# Shaping a nanobody against a nuclear transport factor 2 family protein

A tyrosine on one of the target's strands marks this binding site, with an arginine-bearing loop beside it and a helical stretch of leucine, proline and phenylalanine nearby. The target is a nuclear transport factor 2 family protein from Chloroflexota, possibly a single domain of it, and the binder is a 117-residue nanobody. All structures and binding changes here are computed, not measured.

Target sequence: MRRFLLTIFASLILTACAQGDAAEVVEKYLEAKVASDADQLVSLSCKDWEAQAQLDAAPFESVDAEIQDMSCKADGESGEYTLVKCEGKIVVAYRGESREFNLNESTYRAIEEDGEWKMCGEQ

Starting nanobody: DVQLVESGGGVVQPGGSLRLSCVASGYTGNAQLIGWYRQAPGKEREKVAHIVFGIFKVYADSAKGRFTISRDESKNTVYLQMNSLRPEDTAAYYCRAIYVRLAKEYWGQGTLVTVSS

Computed backbone of the complex, before any changes:
Amino acid sequence: MRRFLLTIFASLILTACAQGDAAEVVEKYLEAKVASDADQLVSLSCKDWEAQAQLDAAPFESVDAEIQDMSCKADGESGEYTLVKCEGKIVVAYRGESREFNLNESTYRAIEEDGEWKMCGEQ
Amino acid sequence: DVQLVESGGGVVQPGGSLRLSCVASGYTGNAQLIGWYRQAPGKEREKVAHIVFGIFKVYADSAKGRFTISRDESKNTVYLQMNSLRPEDTAAYYCRAIYVRLAKEYWGQGTLVTVSS
Repeated sequence: MRRFLLTIFASLILTACAQGDAAEVVEKYLEAKVASDADQLVSLSCKDWEAQAQLDAAPFESVDAEIQDMSCKADGESGEYTLVKCEGKIVVAYRGESREFNLNESTYRAIEEDGEWKMCGEQ
Repeated sequence: DVQLVESGGGVVQPGGSLRLSCVASGYTGNAQLIGWYRQAPGKEREKVAHIVFGIFKVYADSAKGRFTISRDESKNTVYLQMNSLRPEDTAAYYCRAIYVRLAKEYWGQGTLVTVSS
């Protein structure tokens, strides 16, 4: 009984850690994107996403941007990807004007590569 | 597939004007960044003017006050109006677009601008 409960508990912990790690890498990616940090974007990306990660920084190079009220969580799977959905918004400002982009309009894909969670694009 | 085609380059005297056009085809979605780079002989490619997030018009210092970027959404075309041209504006001018939904950047073939007496 106790060892059976410990096995169930260990399995739930590992699943929650993996889902939390998937959400965390997406959050780190989004923070790097609004900071226009291309090197960090690439380092957080799976191999297949690295080229686009370099491009994600470019629109943010000349504007002020911040993320507000971000909360990401794993929500499903697609093939080998863990799907991640986020609440919150990106606020972009330039010369006294601003525009908001809701994070809930995208579903992000995370994957584990060589023992590390990586951002791997959008669904 | 997306194709960007530039036009409007040519030879002008200092102080002259040119209007460059970049026609995008093959995708009707919005670009997160679209605009103009240039490369002079022996120099690195540099930013000139861009529309980012569909509304922000951002200019390099060398372009401010002389160049104006604009867009005609009905023609899927981005323009660069270049006024008060100088010899140092001589370069190949390239259109660049980044489409997040396609996860790809695109470049046009370039159009040559020569400013000389």

Residues are numbered sequentially along each chain, not by an antibody scheme, and every mutation is in the binder. At the start, its CDR2 lies against the target's Pro59, Phe60, Val92 and Tyr94, while CDR3 meets the target's Leu55.

## Trial 1

Problem: What does L102W, in CDR3, do to the starting design?

Solution: Predicted binding is about the same. Neither leucine nor tryptophan holds a steady contact with the target, so the larger ring appears to add little. The starting design is kept.

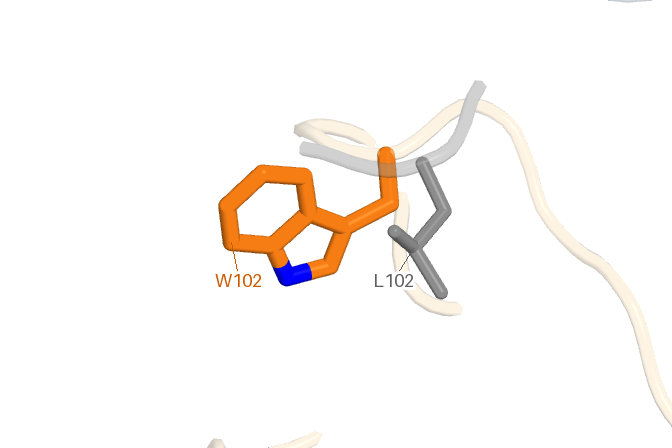
L102W, with the old side chain gray and the new one orange; target residues, blue in these close-ups, are too distant to be drawn here. Dashes in these pictures mark polar contacts in a single prediction; the text counts only contacts that most of the models share.

## Trial 2

Problem: How does L33I, in CDR1, compare with the start?

Solution: The two are level by the score. Isoleucine rests on the target's Ala58 and Pro59 just as leucine does, suggesting that either shape suits this nonpolar patch. The mutation is not retained.

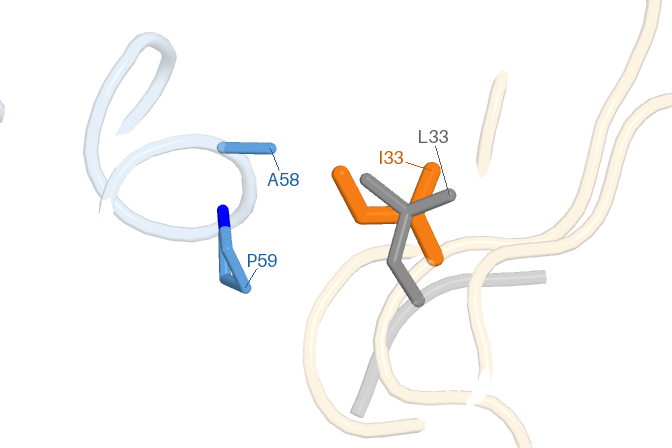
L33I beside target Ala58 and Pro59.

## Trial 3

Problem: What follows from E105D, in CDR3?

Solution: Predicted binding is stronger. Both acids touch the target's Leu55, but with the shorter one, binder Val100 gains contact with target Leu55 and Asp56, and binder Val52 with Pro59. Closer seating of the loops may outweigh a lost backbone hydrogen bond from binder Phe53 to target Arg99. This becomes the best design so far.

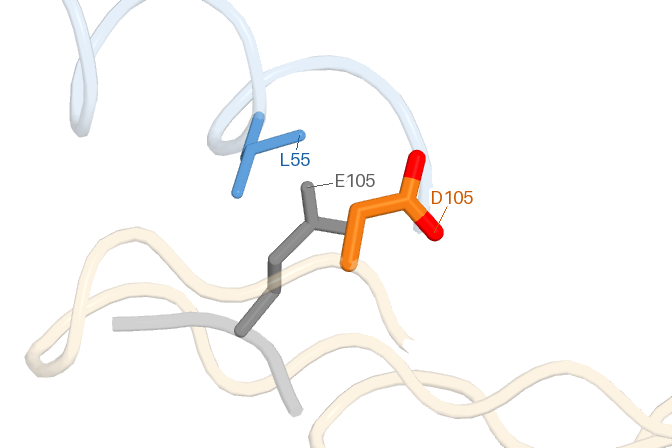
E105D next to target Leu55.

## Trial 4

Problem: How does the E105D design respond to F56Y, in CDR2?

Solution: The variant is expected to be a much weaker binder. Phenylalanine lies against the target's Val92, Tyr94, Glu97, Ser98 and Arg99. Tyrosine hydrogen-bonds to the backbone of Val92 and Glu97 but leaves Ser98 and Arg99, and the contacts gained in trial 3 vanish. Accommodating the hydroxyl may shift the binder, and Phe56 stays.

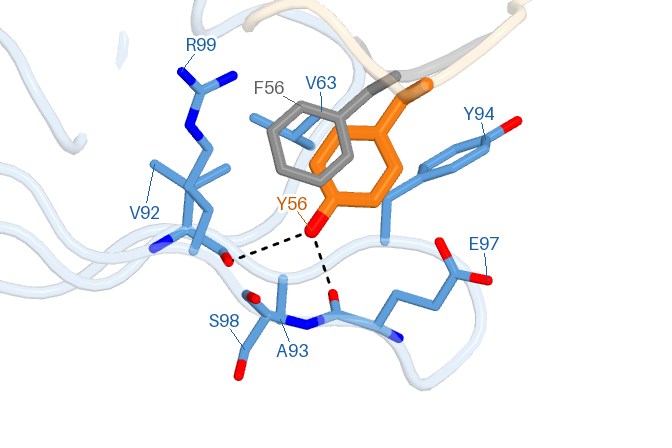
F56Y among target Val92, Tyr94, Glu97, Ser98 and Arg99.

## Trial 5

Problem: What happens with D105W?

Solution: It is predicted to destabilize the complex. Tryptophan reaches the target's Ala58 as well as Leu55, but binder Val100 loses Leu55 and Asp56, and binder Leu33 loses Pro59. The bulky ring probably displaces its neighbors, so Asp105 remains.

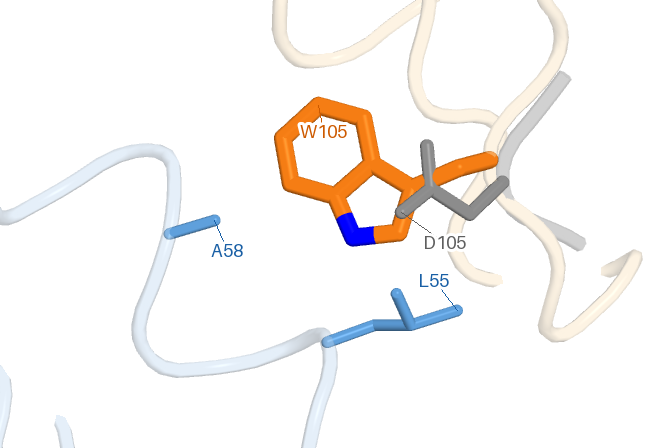
D105W with target Leu55 and Ala58.

## Trial 6

Problem: How does F53L+R101S+D105T fare?

Solution: It is inferior by the score. In CDR2, Leu53 keeps the target's Pro59, Phe60 and Val92 but misses Phe101. In CDR3, Ser101 gives up arginine's salt bridge to target Glu122, and Thr105 only grazes Leu55. Any of these losses could matter, and all three mutations are dropped.

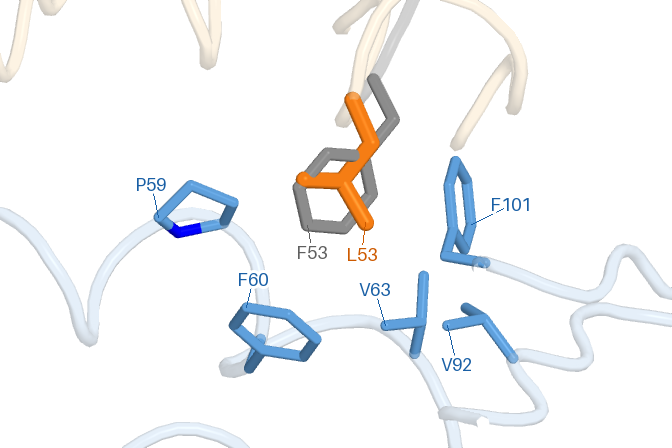
F53L near target Pro59, Phe60, Val92 and Phe101.

## Trial 7

Problem: What is the effect of V52I+F56L+A103Y?

Solution: Predicted binding is weaker. Ile52 touches the target's Pro59 as valine does, while Tyr103 trades target Ala51 for Trp49 and keeps Gln52. Leu56 retains only Val92 and Glu97 of the ring's partners, and binder Val100 loses its hold. The missing ring is a plausible cause, though not isolated, and the set is discarded.

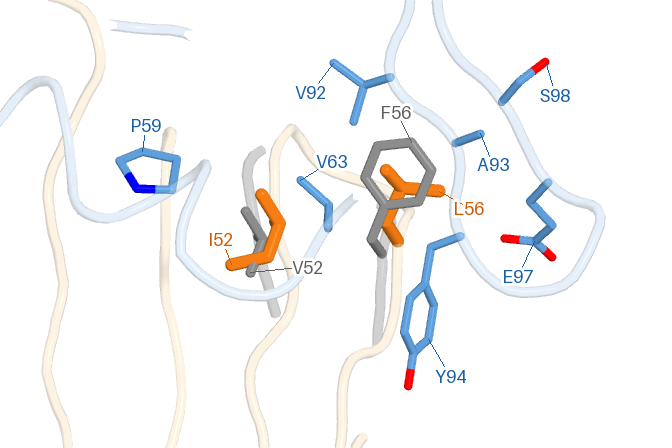
F56L and V52I with target Pro59, Val92, Tyr94 and Glu97.

## Trial 8

Problem: Does Y99H, in CDR3, make a difference?

Solution: A weaker binder is expected. Neither side chain touches the target steadily, so the contacts do not explain the result. Tyr99 is kept.

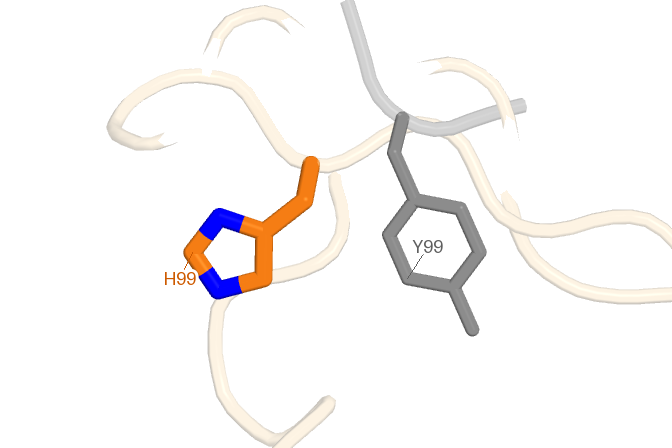
Y99H, with no target residue near enough to be drawn.

## Trial 9

Problem: What comes of F56Q?

Solution: Predicted binding is far weaker, and the model cannot place the binder reliably. Flexible, polar glutamine presumably cannot replace the flat nonpolar face that phenylalanine presents to the target's strands around Tyr94. The mutation is rejected.

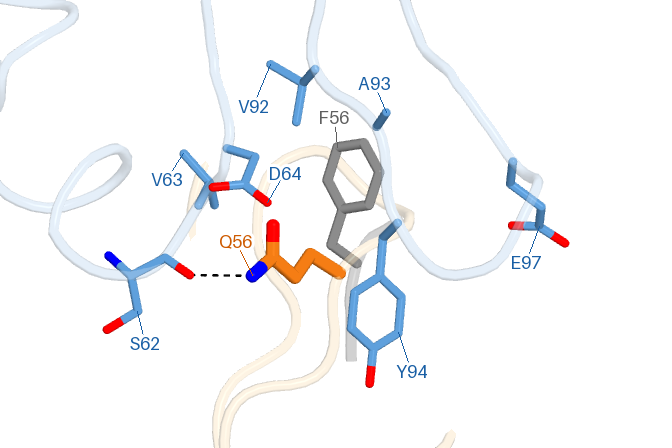
F56Q with target Val92, Tyr94 and Glu97.

## Trial 10

Problem: What does Y59W, in CDR2, bring?

Solution: It is predicted to stabilize the complex. Tyrosine only brushes the target's Tyr94, whereas tryptophan lies against both Tyr94 and Arg95 and forms a backbone hydrogen bond with Tyr94. The broader ring likely covers these long side chains better. E105D+Y59W is now the best design so far.

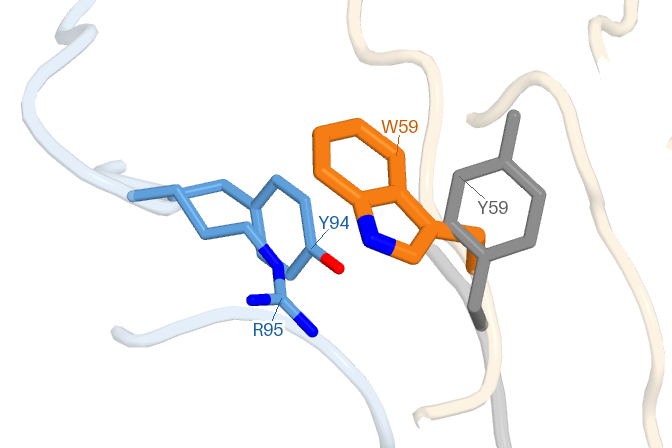
Y59W beside target Tyr94 and Arg95.

## Trial 11

Problem: How does Y99R+V100N+R101I, all in CDR3, compare?

Solution: It is far inferior by the score. None of the new residues contacts the target steadily. Gone are Val100's packing with target Gln52, Leu55 and Asp56, and Arg101's salt bridge to Glu122; binder Trp59 also loses its packing. The damage cannot be assigned to one mutation, and none is kept.

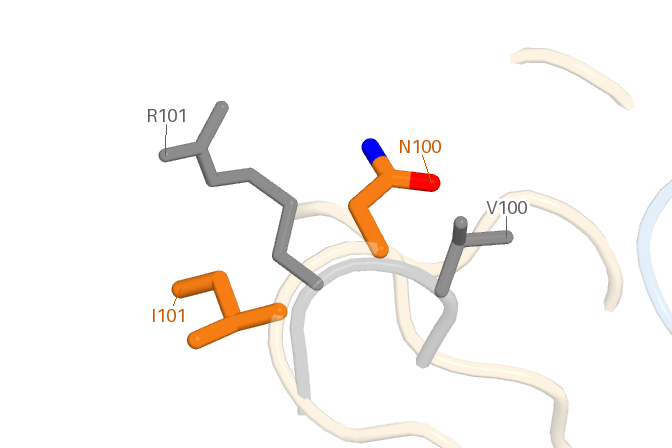
V100N and R101I, with the old binder laid onto the new pose and no target residue close enough to show.

## Trial 12

Problem: What results from F56L+I98Q+D105Y?

Solution: The variant is expected to bind much more weakly, and no dependable binding arrangement emerges. It removes the ring beside the target's Tyr94 and changes binder Ile98 and Asp105, both in contact with target Leu55. Disturbing both patches at once may be too much, and the set is abandoned.

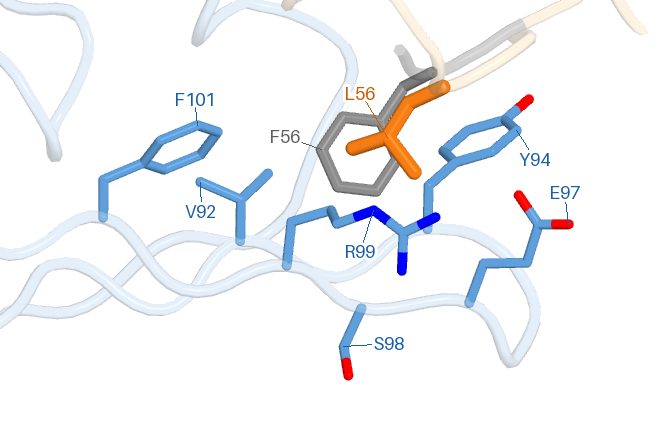
F56L with target Val92, Tyr94, Glu97 and Arg99.

## Trial 13

Problem: Where does L33F+V58L+R101K leave the design?

Solution: Predicted binding weakens. Phe33 loses leucine's contact with the target's Pro59 and merely skims Ala58. In CDR2, Leu58 adds target Val63 to Ser62 and Tyr94, and in CDR3, Lys101 preserves the Glu122 salt bridge. Poorer CDR1 packing may contribute, but the effects are not separable. None carries forward.

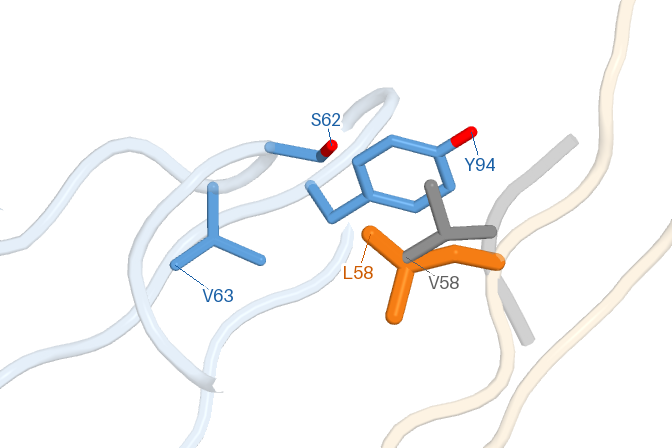
V58L near target Ser62, Val63 and Tyr94.

## Trial 14

Problem: What does V100Q do on its own?

Solution: Predicted binding is essentially unchanged. Glutamine trades valine's packing on the target's Gln52, Leu55 and Asp56 for a hydrogen bond to Glu122, while binder Arg101 and Ala103 gain backbone hydrogen bonds with Gln52. The exchange seems to balance out, and Val100 stays.

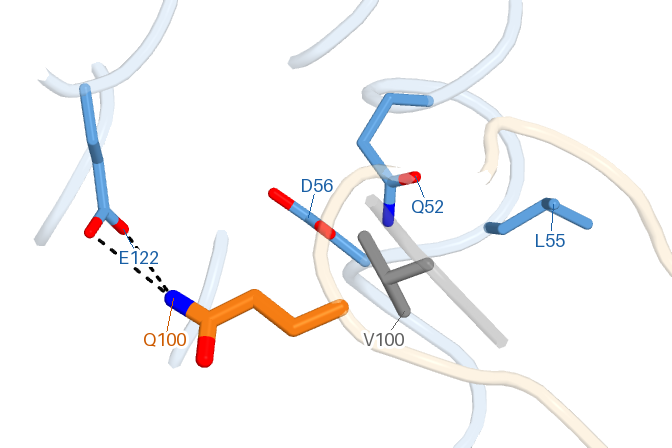
V100Q with target Gln52, Leu55, Asp56 and Glu122.

## Trial 15

Problem: How does F53W+I55D+A103G perform?

Solution: It is superior by the score. Trp53 covers the target's Val92 and Phe101 as well as Pro59 and Phe60, the only two that phenylalanine reaches in the preceding best design. Asp55 replaces packing against target Arg99 and Phe101 with a salt bridge to Arg99, while Gly103 only lightly touches the helix around Gln52. Fuller nonpolar coverage and charge pairing are plausible reasons, but neither is tested alone. All three mutations join the best design so far.

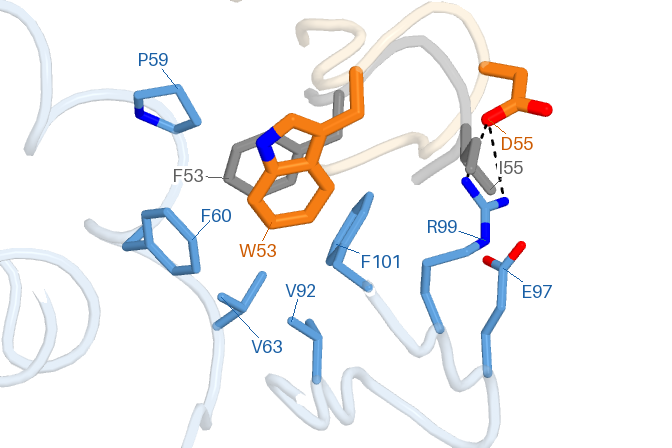
F53W and I55D with target Pro59, Phe60, Val92, Arg99 and Phe101.

## Trial 16

Problem: What happens when this design takes V58P?

Solution: The mutation is predicted to destabilize the complex greatly, leaving the binder's position uncertain. Valine rests against the target's Tyr94. Proline restricts the backbone and lacks an amide hydrogen, so it may distort CDR2 between binder Phe56 and Trp59. Val58 is retained.

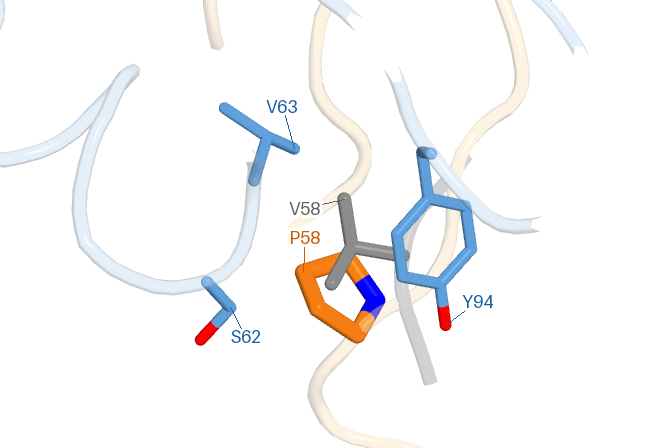
V58P near target Ser62, Val63 and Tyr94.

## Trial 17

Problem: What does F56Y do with Trp53, Asp55 and Trp59 around it?

Solution: Predicted binding is weaker, though less sharply than in trial 4. Tyrosine keeps packing on the target's Tyr94 and Arg99, exchanges Glu97 for Val92, and hydrogen-bonds to the backbone of Tyr94 and Glu97. The contacts show no clear loss; perhaps these bonds do not repay the cost of taking the hydroxyl out of water. Phe56 stays.

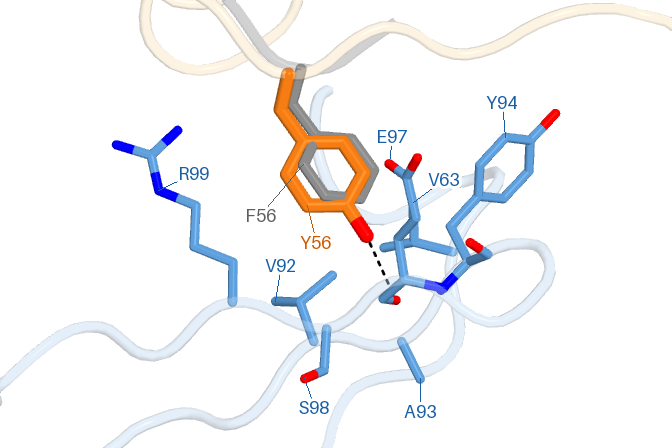
F56Y among target Val92, Tyr94, Glu97 and Arg99.

## Trial 18

Problem: What is the outcome of G103N?

Solution: A far weaker binder is expected, and the model finds no convincing placement for it. Glycine sits lightly against the target's Ala51, Gln52 and Leu55. Asparagine may crowd that helix or alter the bend of CDR3, so Gly103 remains.

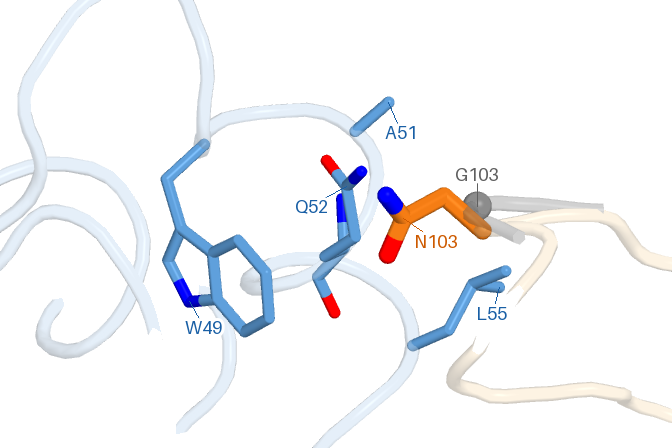
G103N, laid onto the earlier design's pose, with target Trp49, Ala51, Gln52 and Leu55.

## What this target wants

The best design overall comes from trial 15 and carries F53W+I55D+Y59W+A103G+E105D. Its interface is modelled with confidence, and its predicted binding is far stronger than that of the start.

Final nanobody: DVQLVESGGGVVQPGGSLRLSCVASGYTGNAQLIGWYRQAPGKEREKVAHIVWGDFKVWADSAKGRFTISRDESKNTVYLQMNSLRPEDTAAYYCRAIYVRLGKDYWGQGTLVTVSS

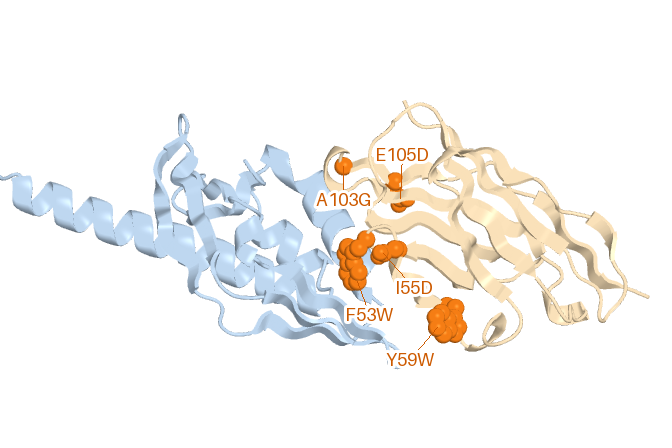
The final complex, with the target pale blue, the binder pale orange and the side chains that differ from the start as orange spheres.

The predictions favor an aromatic CDR2. Binder Phe56, Val58 and Trp59 gather around the target's Tyr94, with Trp59 also reaching Arg95. Position 56 does best as phenylalanine, since every replacement tried, alone or in combination, scores worse. Binder Trp53 spans the target's Pro59, Phe60, Val92 and Phe101, and binder Asp55 pairs with Arg99, although those two are supported only jointly with Gly103. The framework adds salt bridges from binder Lys47 to target Glu61 and from binder Asp61 to target Arg95.

Around the target's Leu55, the predictions favor compact side chains: binder Ile98, Val100 and Asp105 make the contacts, with glycine at 103. Glutamine is tolerated at binder position 100, as are isoleucine at 33 and tryptophan at 102, without evident gain. The changes to avoid, by the same predictions, are a polar side chain at 56, proline at 58, histidine at 99, asparagine at 103 and tryptophan at 105.